Q: What are the starting sequences, and how does the design sit?

Target, a bacterial DUF433 domain-containing protein: MPAVQTGYEHISLDDRKVPIIAGTTMKVVELVQEKIAYGWSAEELHFQHPSLTLGQIYSALAYYADHHDEFDGKIEKVMESVDAMRRSAGPSPLLQRLKAKGLL

Starting antibody Fv: VH: QVQLVESGAEVKKPGSSVKVSCKASGGSIWISMFSWVRQAPGQGPEWMGGIVLMRGVTKYAPKFQGRVTITADDFAGTVYMELSSLRSEDTAMYYCAKKKLFTAHNYFDVWGKGTTVTVSS VL: QSVLTQPPSVSAAPGQKVTISCSGSSSNIGFNGVSWYQQLPGTAPKLLIYDNNKRASGIPDRFSGSKSGTSATLGITGLQTGDEADYYCGTKDNSHSFSMVFGGGTKLTVL

In silico complex, binder last:
Amino acid sequence: MPAVQTGYEHISLDDRKVPIIAGTTMKVVELVQEKIAYGWSAEELHFQHPSLTLGQIYSALAYYADHHDEFDGKIEKVMESVDAMRRSAGPSPLLQRLKAKGLL
Amino acid sequence: QVQLVESGAEVKKPGSSVKVSCKASGGSIWISMFSWVRQAPGQGPEWMGGIVLMRGVTKYAPKFQGRVTITADDFAGTVYMELSSLRSEDTAMYYCAKKKLFTAHNYFDVWGKGTTVTVSS
Amino acid sequence: QSVLTQPPSVSAAPGQKVTISCSGSSSNIGFNGVSWYQQLPGTAPKLLIYDNNKRASGIPDRFSGSKSGTSATLGITGLQTGDEADYYCGTKDNSHSFSMVFGGGTKLTVL
């Protein structure tokens, strides 16, 4: 099926109605998850994804900002899973020693 | 169902410091910003600053910059606030509160019960 | 001196409705979503409304919110004696280092 236009130049819906950067396989939610997880700016996202333009990245972030309710639940579930895996692995031994000594 | 519990009430002398803790439990807190908000008697809440647990990054309200230090132990789920150079005007109820780490959301969805800091000689 | 301005008090009888206003500026209410909090006597604030007009989980639909320009309004219908509390608006203020800011509060009395 052809991609569905969203009113954002670089953003379309795929055949499952998932927002993507048009002409790529990059989902809007994937960029947003990286931005949240790493604290990256749009410019850092561009550095990490050199095949994307800043226009594509800013359009994805704008789309997210205007539709955040449809994304935030999914992002939250993914991040809860990441946190659970992080907690089961435990804190690093070095970090534990520094905290026990009051240096952190 | 995240729950936040602050440490016990404190009575302090002017010029000293206070360190208050907030224990978080009952859910995933890593993707949250934890904030300290105080409320003097008869006044509205006042945001002091916050910390993002995932990255350990802090932000302070300009009024408190230089007097407040916020730290965290993310594996223990505990956030700390230290306020220095105390004055009588710092007498207030101190709350920890959290919000989701989504830039489109500017509200606190969970609040602790609060703890009183009294500054008197 | 609260960045956001609220009336100090409002009152109405059980079963009636009230509105509580919150006035700000273009750098806060005009740009950012507004939240509303209920503070029952001796308790911590509790989120009622976020993003101007969305109810928090478990909040009955007799609580509503709206925003127009640089002003926000909390509406409460079917007033109950248990609604007697202080009510605060809150938002982000872009001109104050993106700090969270709150109103001075409105005391609701149910007569």
């Amino acid at each position: 099926m052809p991609a569905v236009q969203t009113g954002y130049e670089h953003i379309s819906l795929d055949d499952r109605k998932v927002p993507i950067i048009a002409g790529t396989t990059m989902k809007v939610v994937e960029l947003v998850q990286e931005k949240i997880a790493y604290g990256w700016s749009a410019e850092e996202l561009h550095f990490q994804h050199p095949s994307l333009t800043l226009g594509q990245i800013y359009s994805a972030l704008a789309y997210y900002a205007d539709h955040h309710d449809e994304f935030d639940g999914k992002i939250e579930k993914v991040m809860e899973s990441v946190d659970a895996m992080r907690r089961s692995a435990g804190p690093s031994p070095l970090l534990q020693r520094l905290k026990a000594k009051g240096l952190l | 169902q995240v729950q936040l519990v602050e440490s016990g009430a404190e009575v302090k002398k002017p010029g000293s410091s206070v360190k208050v803790s907030c224990k978080a439990s009952g859910g995933s807190i890593w993707i949250s910003m934890f904030s300290w908000v105080r409320q003097a008697p008869g006044q509205g809440p006042e945001w002091m600053g916050g910390i993002v647990l995932m990255r350990g990054v802090t932000k302070y309200a300009p009024k408190f910059q230089g007097r407040v230090t916020i730290t965290a132990d993310d594996f223990a789920g505990t956030v700390y606030m230290e306020l220095s150079s105390l004055r009588s005007e710092d007498t207030a109820m101190y709350y920890c509160a959290k919000k989701k780490l989504f830039t489109a959301h500017n509200y606190f969805d969970v609040w602790g019960k609060g703890t009183t800091v009294t500054v008197s000689s | 001196q609260s960045v956001l301005t609220q009336p100090p008090s409002v009152s109405a009888a059980p079963g009636q409705k009230v509105t509580i206003s919150c006035s700000g500026s273009s750098s806060n209410i005009g740009f950012n979503g507004v939240s509303w909090y209920q503070q029952l006597p001796g308790t911590a604030p509790k989120l009622l409304i976020y993003d101007n007009n969305k109810r928090a989980s478990g909040i009955p639909d007799r609580f509503s919110g709206s925003k127009s320009g640089t002003s926000a309004t909390l509406g409460i219908t079917g007033l109950q004696t248990g609604d007697e509390a202080d009510y605060y608006c809150g938002t982000k203020d872009n001109s104050h280092s993106f700090s969270m800011v709150f109103g001075g509060g409105t005391k609701l009395t149910v007569l």

A: All structures and outcomes here are computed and may not reflect real binding. H: and L: mark the heavy and light chains, unprefixed residues are the target's, and numbering is sequential along each chain.

The heavy chain dominates a mostly helical site. In CDR-H1, H:W30 lies against V82, D83 and R86, and H:I31 against I36 and M79. CDR-H2 covers A37 to G39. In CDR-H3, H:F102 meets I36, D72 and I75, while H:K100 forms a salt bridge with E76. Framework residues H:D74 and H:F75 engage R86. This design is the first baseline.

Q: Is the target predicted to be bound less tightly after H:R55L?

A: Yes, less tightly. This CDR-H2 arginine rests against Y38 and G39, and with leucine the model cannot place the binder reliably. Arginine's reach and polar tip may suit this helix end better than a short hydrocarbon.

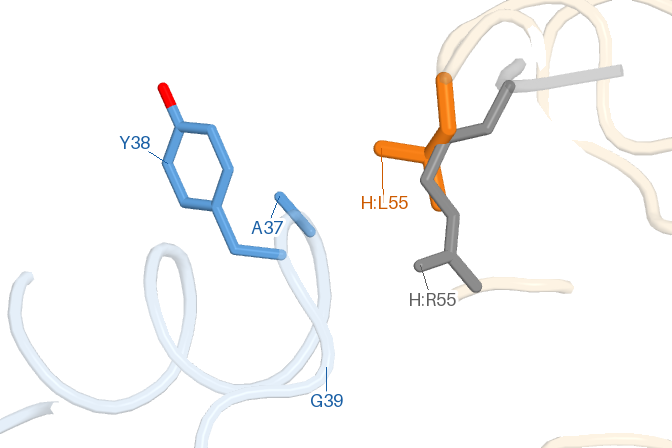
H:R55L beside A37, Y38 and G39, with the old side chain gray, the new one orange and target residues blue. Here and below, any dashes link polar atoms that lie close in one sampled model; some don't hold up in repeat predictions, and the text doesn't count them.

Q: Is H:W30F+H:I31L tolerated without loss of predicted affinity?

A: Yes, with affinity about unchanged, so the baseline stays. The smaller ring keeps D83 and R86 but loses V82, while leucine keeps M79 and trades I36 for E76. Both remain hydrophobic, which may explain the tolerance.

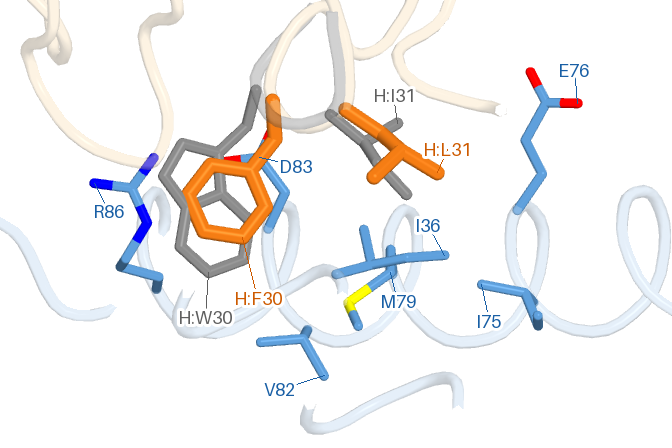
H:W30F+H:I31L with I36, E76, M79, V82, D83 and R86.

Q: Does H:A104F damage the modelled interface?

A: No, it likely benefits binding, and this mutant becomes the baseline. The CDR-H3 alanine reaches only H68, whereas phenylalanine spreads across Y64, A65 and H68, plausibly burying more helix surface. H:R55 also gains a hydrogen bond to the I36 backbone.

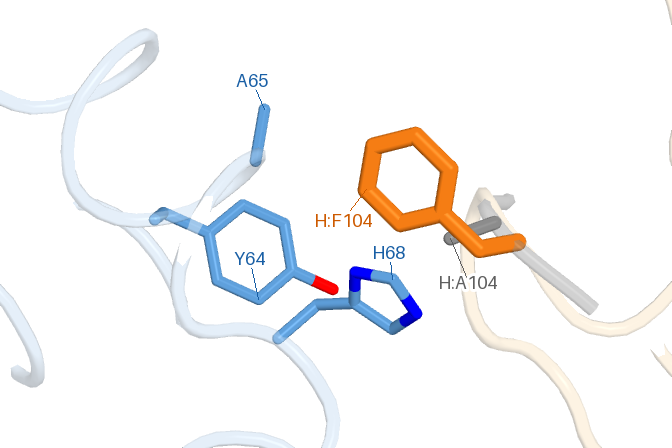
H:A104F with Y64, A65 and H68.

Q: Compared with the baseline, does H:R55L+H:F102K improve predicted binding?

A: No, it declines sharply, and no dependable pose emerges. Besides removing the arginine, this puts a charge where phenylalanine covers I36, I75, D72 and E76. Lysine probably suits the two isoleucines poorly, though its effect is not isolated.

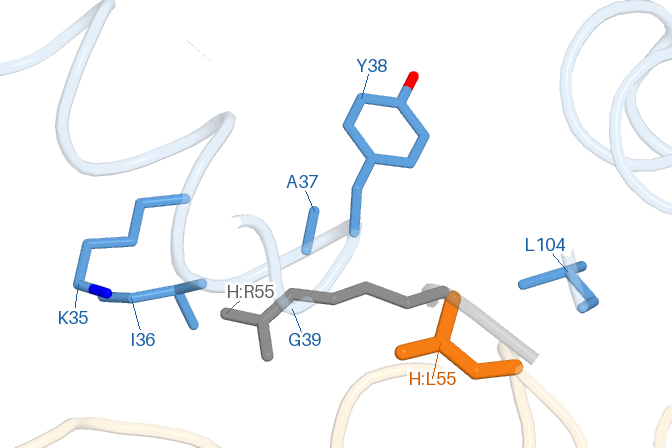
The H:R55L substitution near I36, Y38 and G39.

Q: What happens to predicted binding with H:L101Y+H:F102V?

A: It gets weaker. In CDR-H3, H:L101 only grazes I36, while tyrosine lies against D72 and I75 and hydrogen-bonds to the D72 backbone. Valine, however, holds none of the phenylalanine's contacts, and H:F104 leaves H68. The new ring apparently cannot replace the old one.

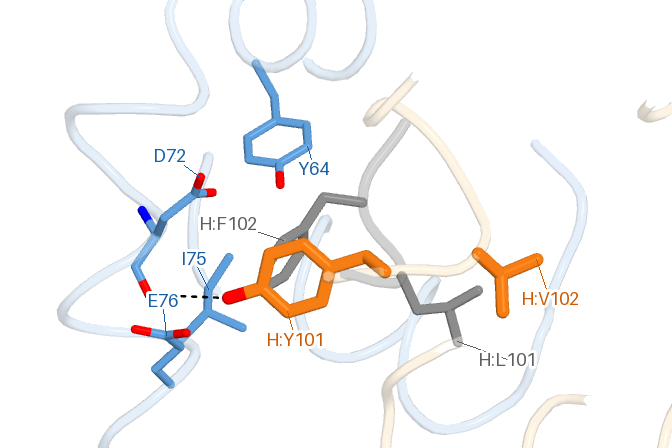
H:L101Y+H:F102V near D72, I75 and E76, with the old binder laid onto the new pose.

Q: Is the target expected to be bound less tightly after H:R55K?

A: Yes, less tightly. Lysine keeps Y38 but loses G39 and the hydrogen bond to the I36 backbone. Positive charge alone seems insufficient, and arginine's broad, flat guanidinium group may be what fits.

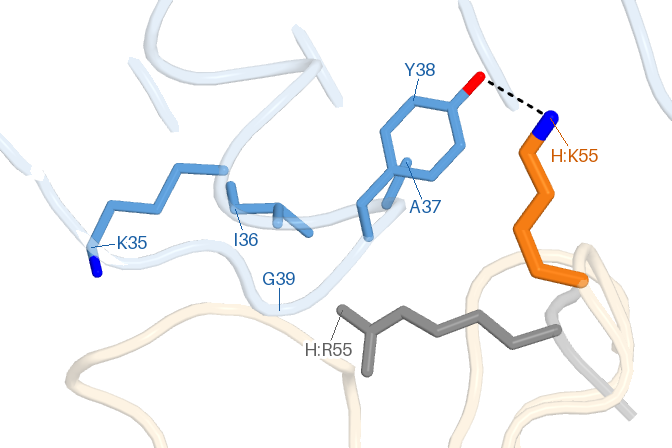
H:R55K with I36, Y38 and G39.

Q: Is H:T58A+H:F104A tolerated without loss of modelled affinity?

A: Yes, with little change, and the baseline stays. CDR-H2 position H:58 makes no lasting target contact either way. Alanine at H:104 gives up Y64 and A65, while H:I31 regains a contact with I36. The contacts do not clearly explain the tie, which suggests the ring is dispensable in some settings.

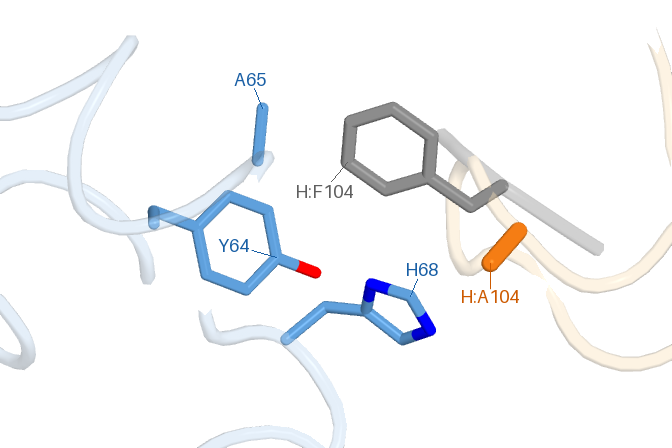
H:F104A with Y64, A65 and H68.

Q: Does H:S28Q+H:I31G damage the predicted interface?

A: Yes, binding likely suffers. In CDR-H1, glutamine exchanges serine's hydrogen bond to D83 for packing against M79, E80 and D83, while glycine hardly reaches M79. New backbone hydrogen bonds form, but the salt bridge from H:D74 to R86 disappears. Lost hydrophobic cover and a more flexible loop may both contribute.

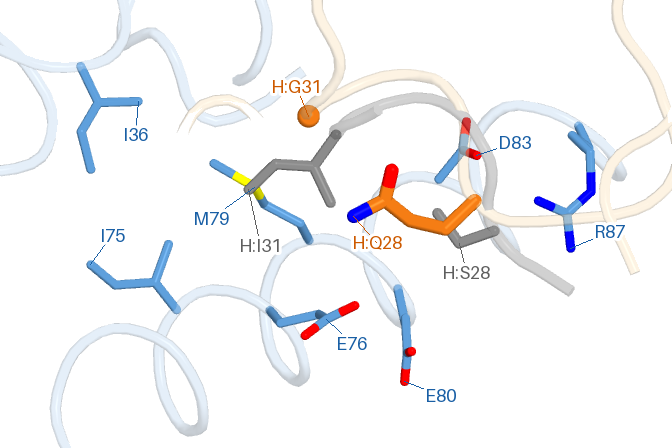
H:S28Q+H:I31G with M79, E80 and D83.

Q: Does H:F104T+H:H105R improve on the baseline's predicted binding?

A: No, it declines. The ring over Y64, A65 and H68 goes, as does a CDR-H3 histidine that brushes D72. Arginine might seem suited to that aspartate, but the pose is too uncertain to show a pairing or to blame either substitution.

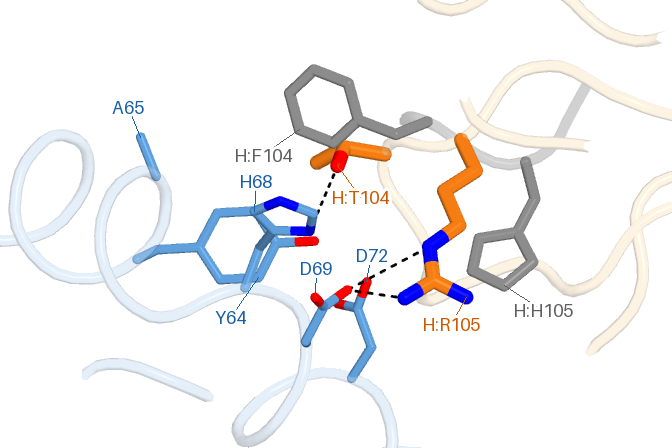
H:F104T+H:H105R near Y64, A65, H68 and D72.

Q: What happens to computed binding with H:K59R+H:T103S?

A: It improves, making this the baseline. In CDR-H2, lysine has no stable target contact, whereas arginine hydrogen-bonds to the G39 backbone. The CDR-H3 serine, like threonine, sits at the fringe near Y64. H:W30 gains M79 and H:F102 gains Q33 and M79, although H:S28 and H:R55 lose their hydrogen bonds. The benefit may come from this overall resettling, and neither substitution can be credited alone.

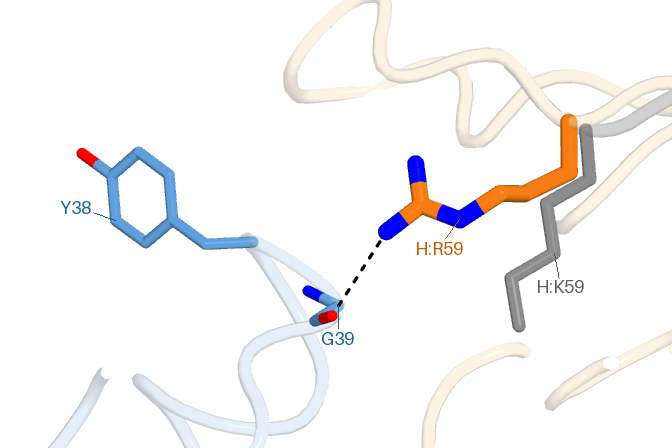
H:K59R beside Y38 and G39, with the old binder laid onto the new pose.

Q: Is the target predicted to be bound less tightly after H:I31L+H:V52I?

A: Yes, less tightly. Leucine keeps M79 and adds E76, while the larger CDR-H2 residue only skims I36 through G39, where valine skims A37. H:W30 loses V82 and H:F102 loses Q33, so small shape changes may be unsettling the aromatic anchors.

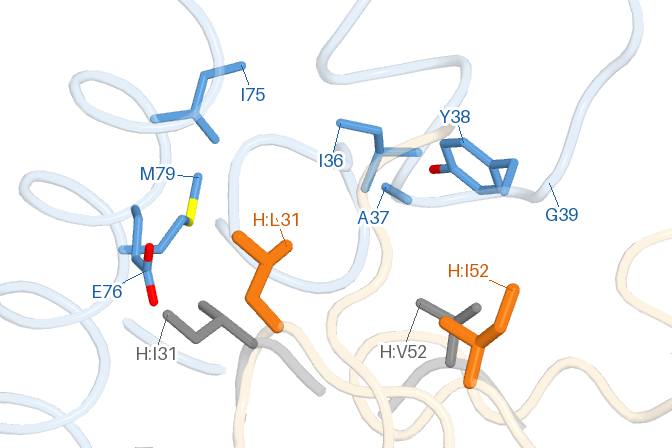
H:I31L+H:V52I with I36, A37, Y38, G39, E76 and M79.

Q: Is H:I31Y+H:F102Y tolerated without loss of expected affinity?

A: No, much affinity is lost. H:Y31 reaches I75 as well as M79. H:Y102 abandons Q33, I36, I75 and M79, instead lying against D72 and hydrogen-bonding to E76. H:R59 also loses G39. Added bulk and hydroxyls may be displacing the ring from its largely hydrophobic seat.

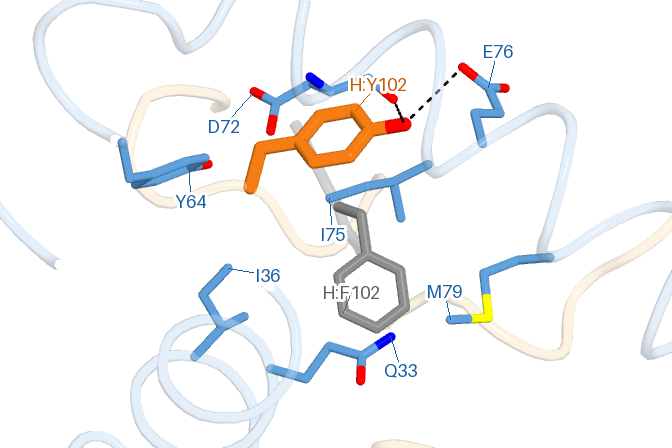
The H:F102Y substitution with Q33, I36, D72, I75, E76 and M79.

Q: Does H:I31L+H:R55K damage the modelled interface?

A: Yes, binding likely suffers badly. Locally little changes: leucine keeps M79 and adds I75, and lysine retains A37 and Y38. But H:W30 and H:M54 lose M79, and H:R59 loses its bond to G39, suggesting that the cost arises across the interface.

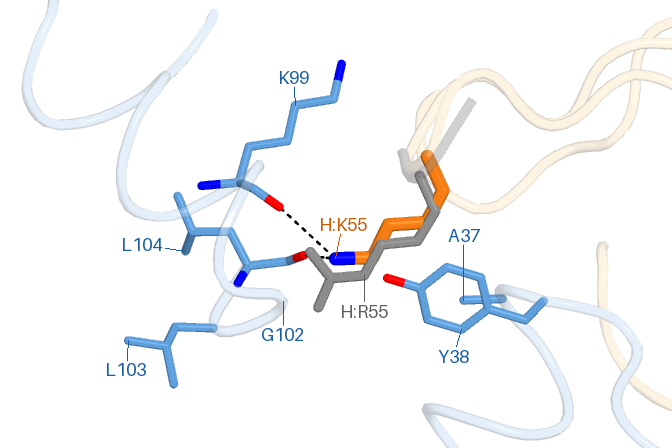
The H:R55K substitution beside A37 and Y38.

Q: Against the baseline, does H:I31L+L:S97T improve predicted binding?

A: No, it declines steeply. Leucine still meets M79, and the CDR-L3 position has no consistent target contact with either residue, so local contacts explain little. Elsewhere H:M54 loses M79, H:R55 loses A37 and H:R59 loses G39. Leucine's different branching may suit this baseline poorly, although it is tolerated alongside H:W30F in the starting design.

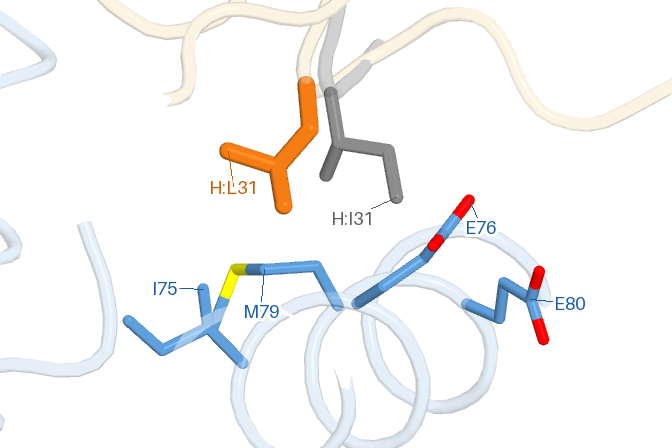
H:I31L with I75, E76, M79 and E80.

Q: What happens to predicted binding with H:V52I+H:N106Y?

A: It improves, and this mutant becomes the baseline. Isoleucine's extra carbon turns a glancing touch on A37 into real packing, while CDR-H3 position H:106 stays off the target. Since H:V52I also appears in a weaker mutant, its value may depend on its partners, and an indirect contribution from tyrosine remains possible.

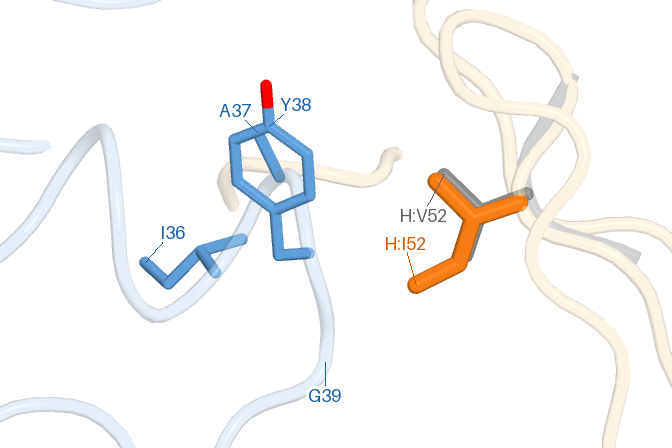
H:V52I with I36, A37, Y38 and G39.

Q: Which design is best overall?

A: That last mutant, which carries H:V52I+H:K59R+H:T103S+H:A104F+H:N106Y. It has a confidently modelled interface and is predicted to bind far better than the start.

Final sequence: VH: QVQLVESGAEVKKPGSSVKVSCKASGGSIWISMFSWVRQAPGQGPEWMGGIILMRGVTRYAPKFQGRVTITADDFAGTVYMELSSLRSEDTAMYYCAKKKLFSFHYYFDVWGKGTTVTVSS VL: QSVLTQPPSVSAAPGQKVTISCSGSSSNIGFNGVSWYQQLPGTAPKLLIYDNNKRASGIPDRFSGSKSGTSATLGITGLQTGDEADYYCGTKDNSHSFSMVFGGGTKLTVL

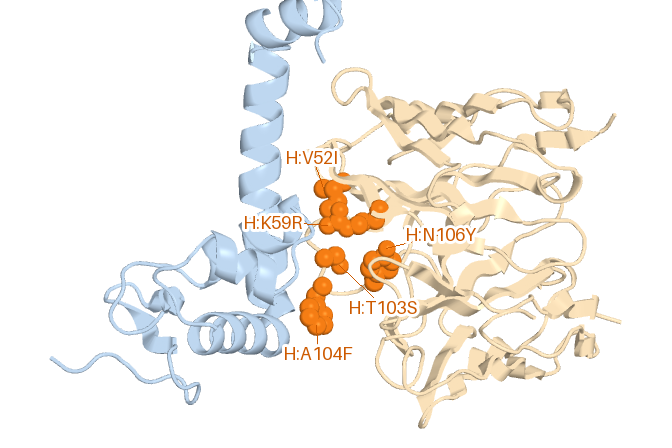
The whole final complex, with the target pale blue, the binder pale orange and side chains that differ from the start as orange spheres.

Q: What does this target want from a binder?

A: The predictions favor hydrophobic cover over I36, I75, M79 and V82, supplied by H:F102, H:W30 and H:I31, with H:L101 and H:M54 alongside. Phenylalanine at H:104 suits Y64, A65 and H68, though it is not always needed. Around A37 to G39, they favor arginine at H:55 and, less certainly, isoleucine at H:52 and an arginine at H:59 that reaches the backbone. The best design also keeps salt bridges from H:K100 to E76 and from H:D74 to R86, with H:F75 against R86, G90 and P91, though these positions are untested.

The predictions argue against leucine or lysine at H:55. They also disfavor small, charged or hydroxyl-bearing replacements for H:F102 and most changes to H:I31, although that evidence comes from paired substitutions. Even a conservative swap can keep its own contacts while its neighbours lose theirs.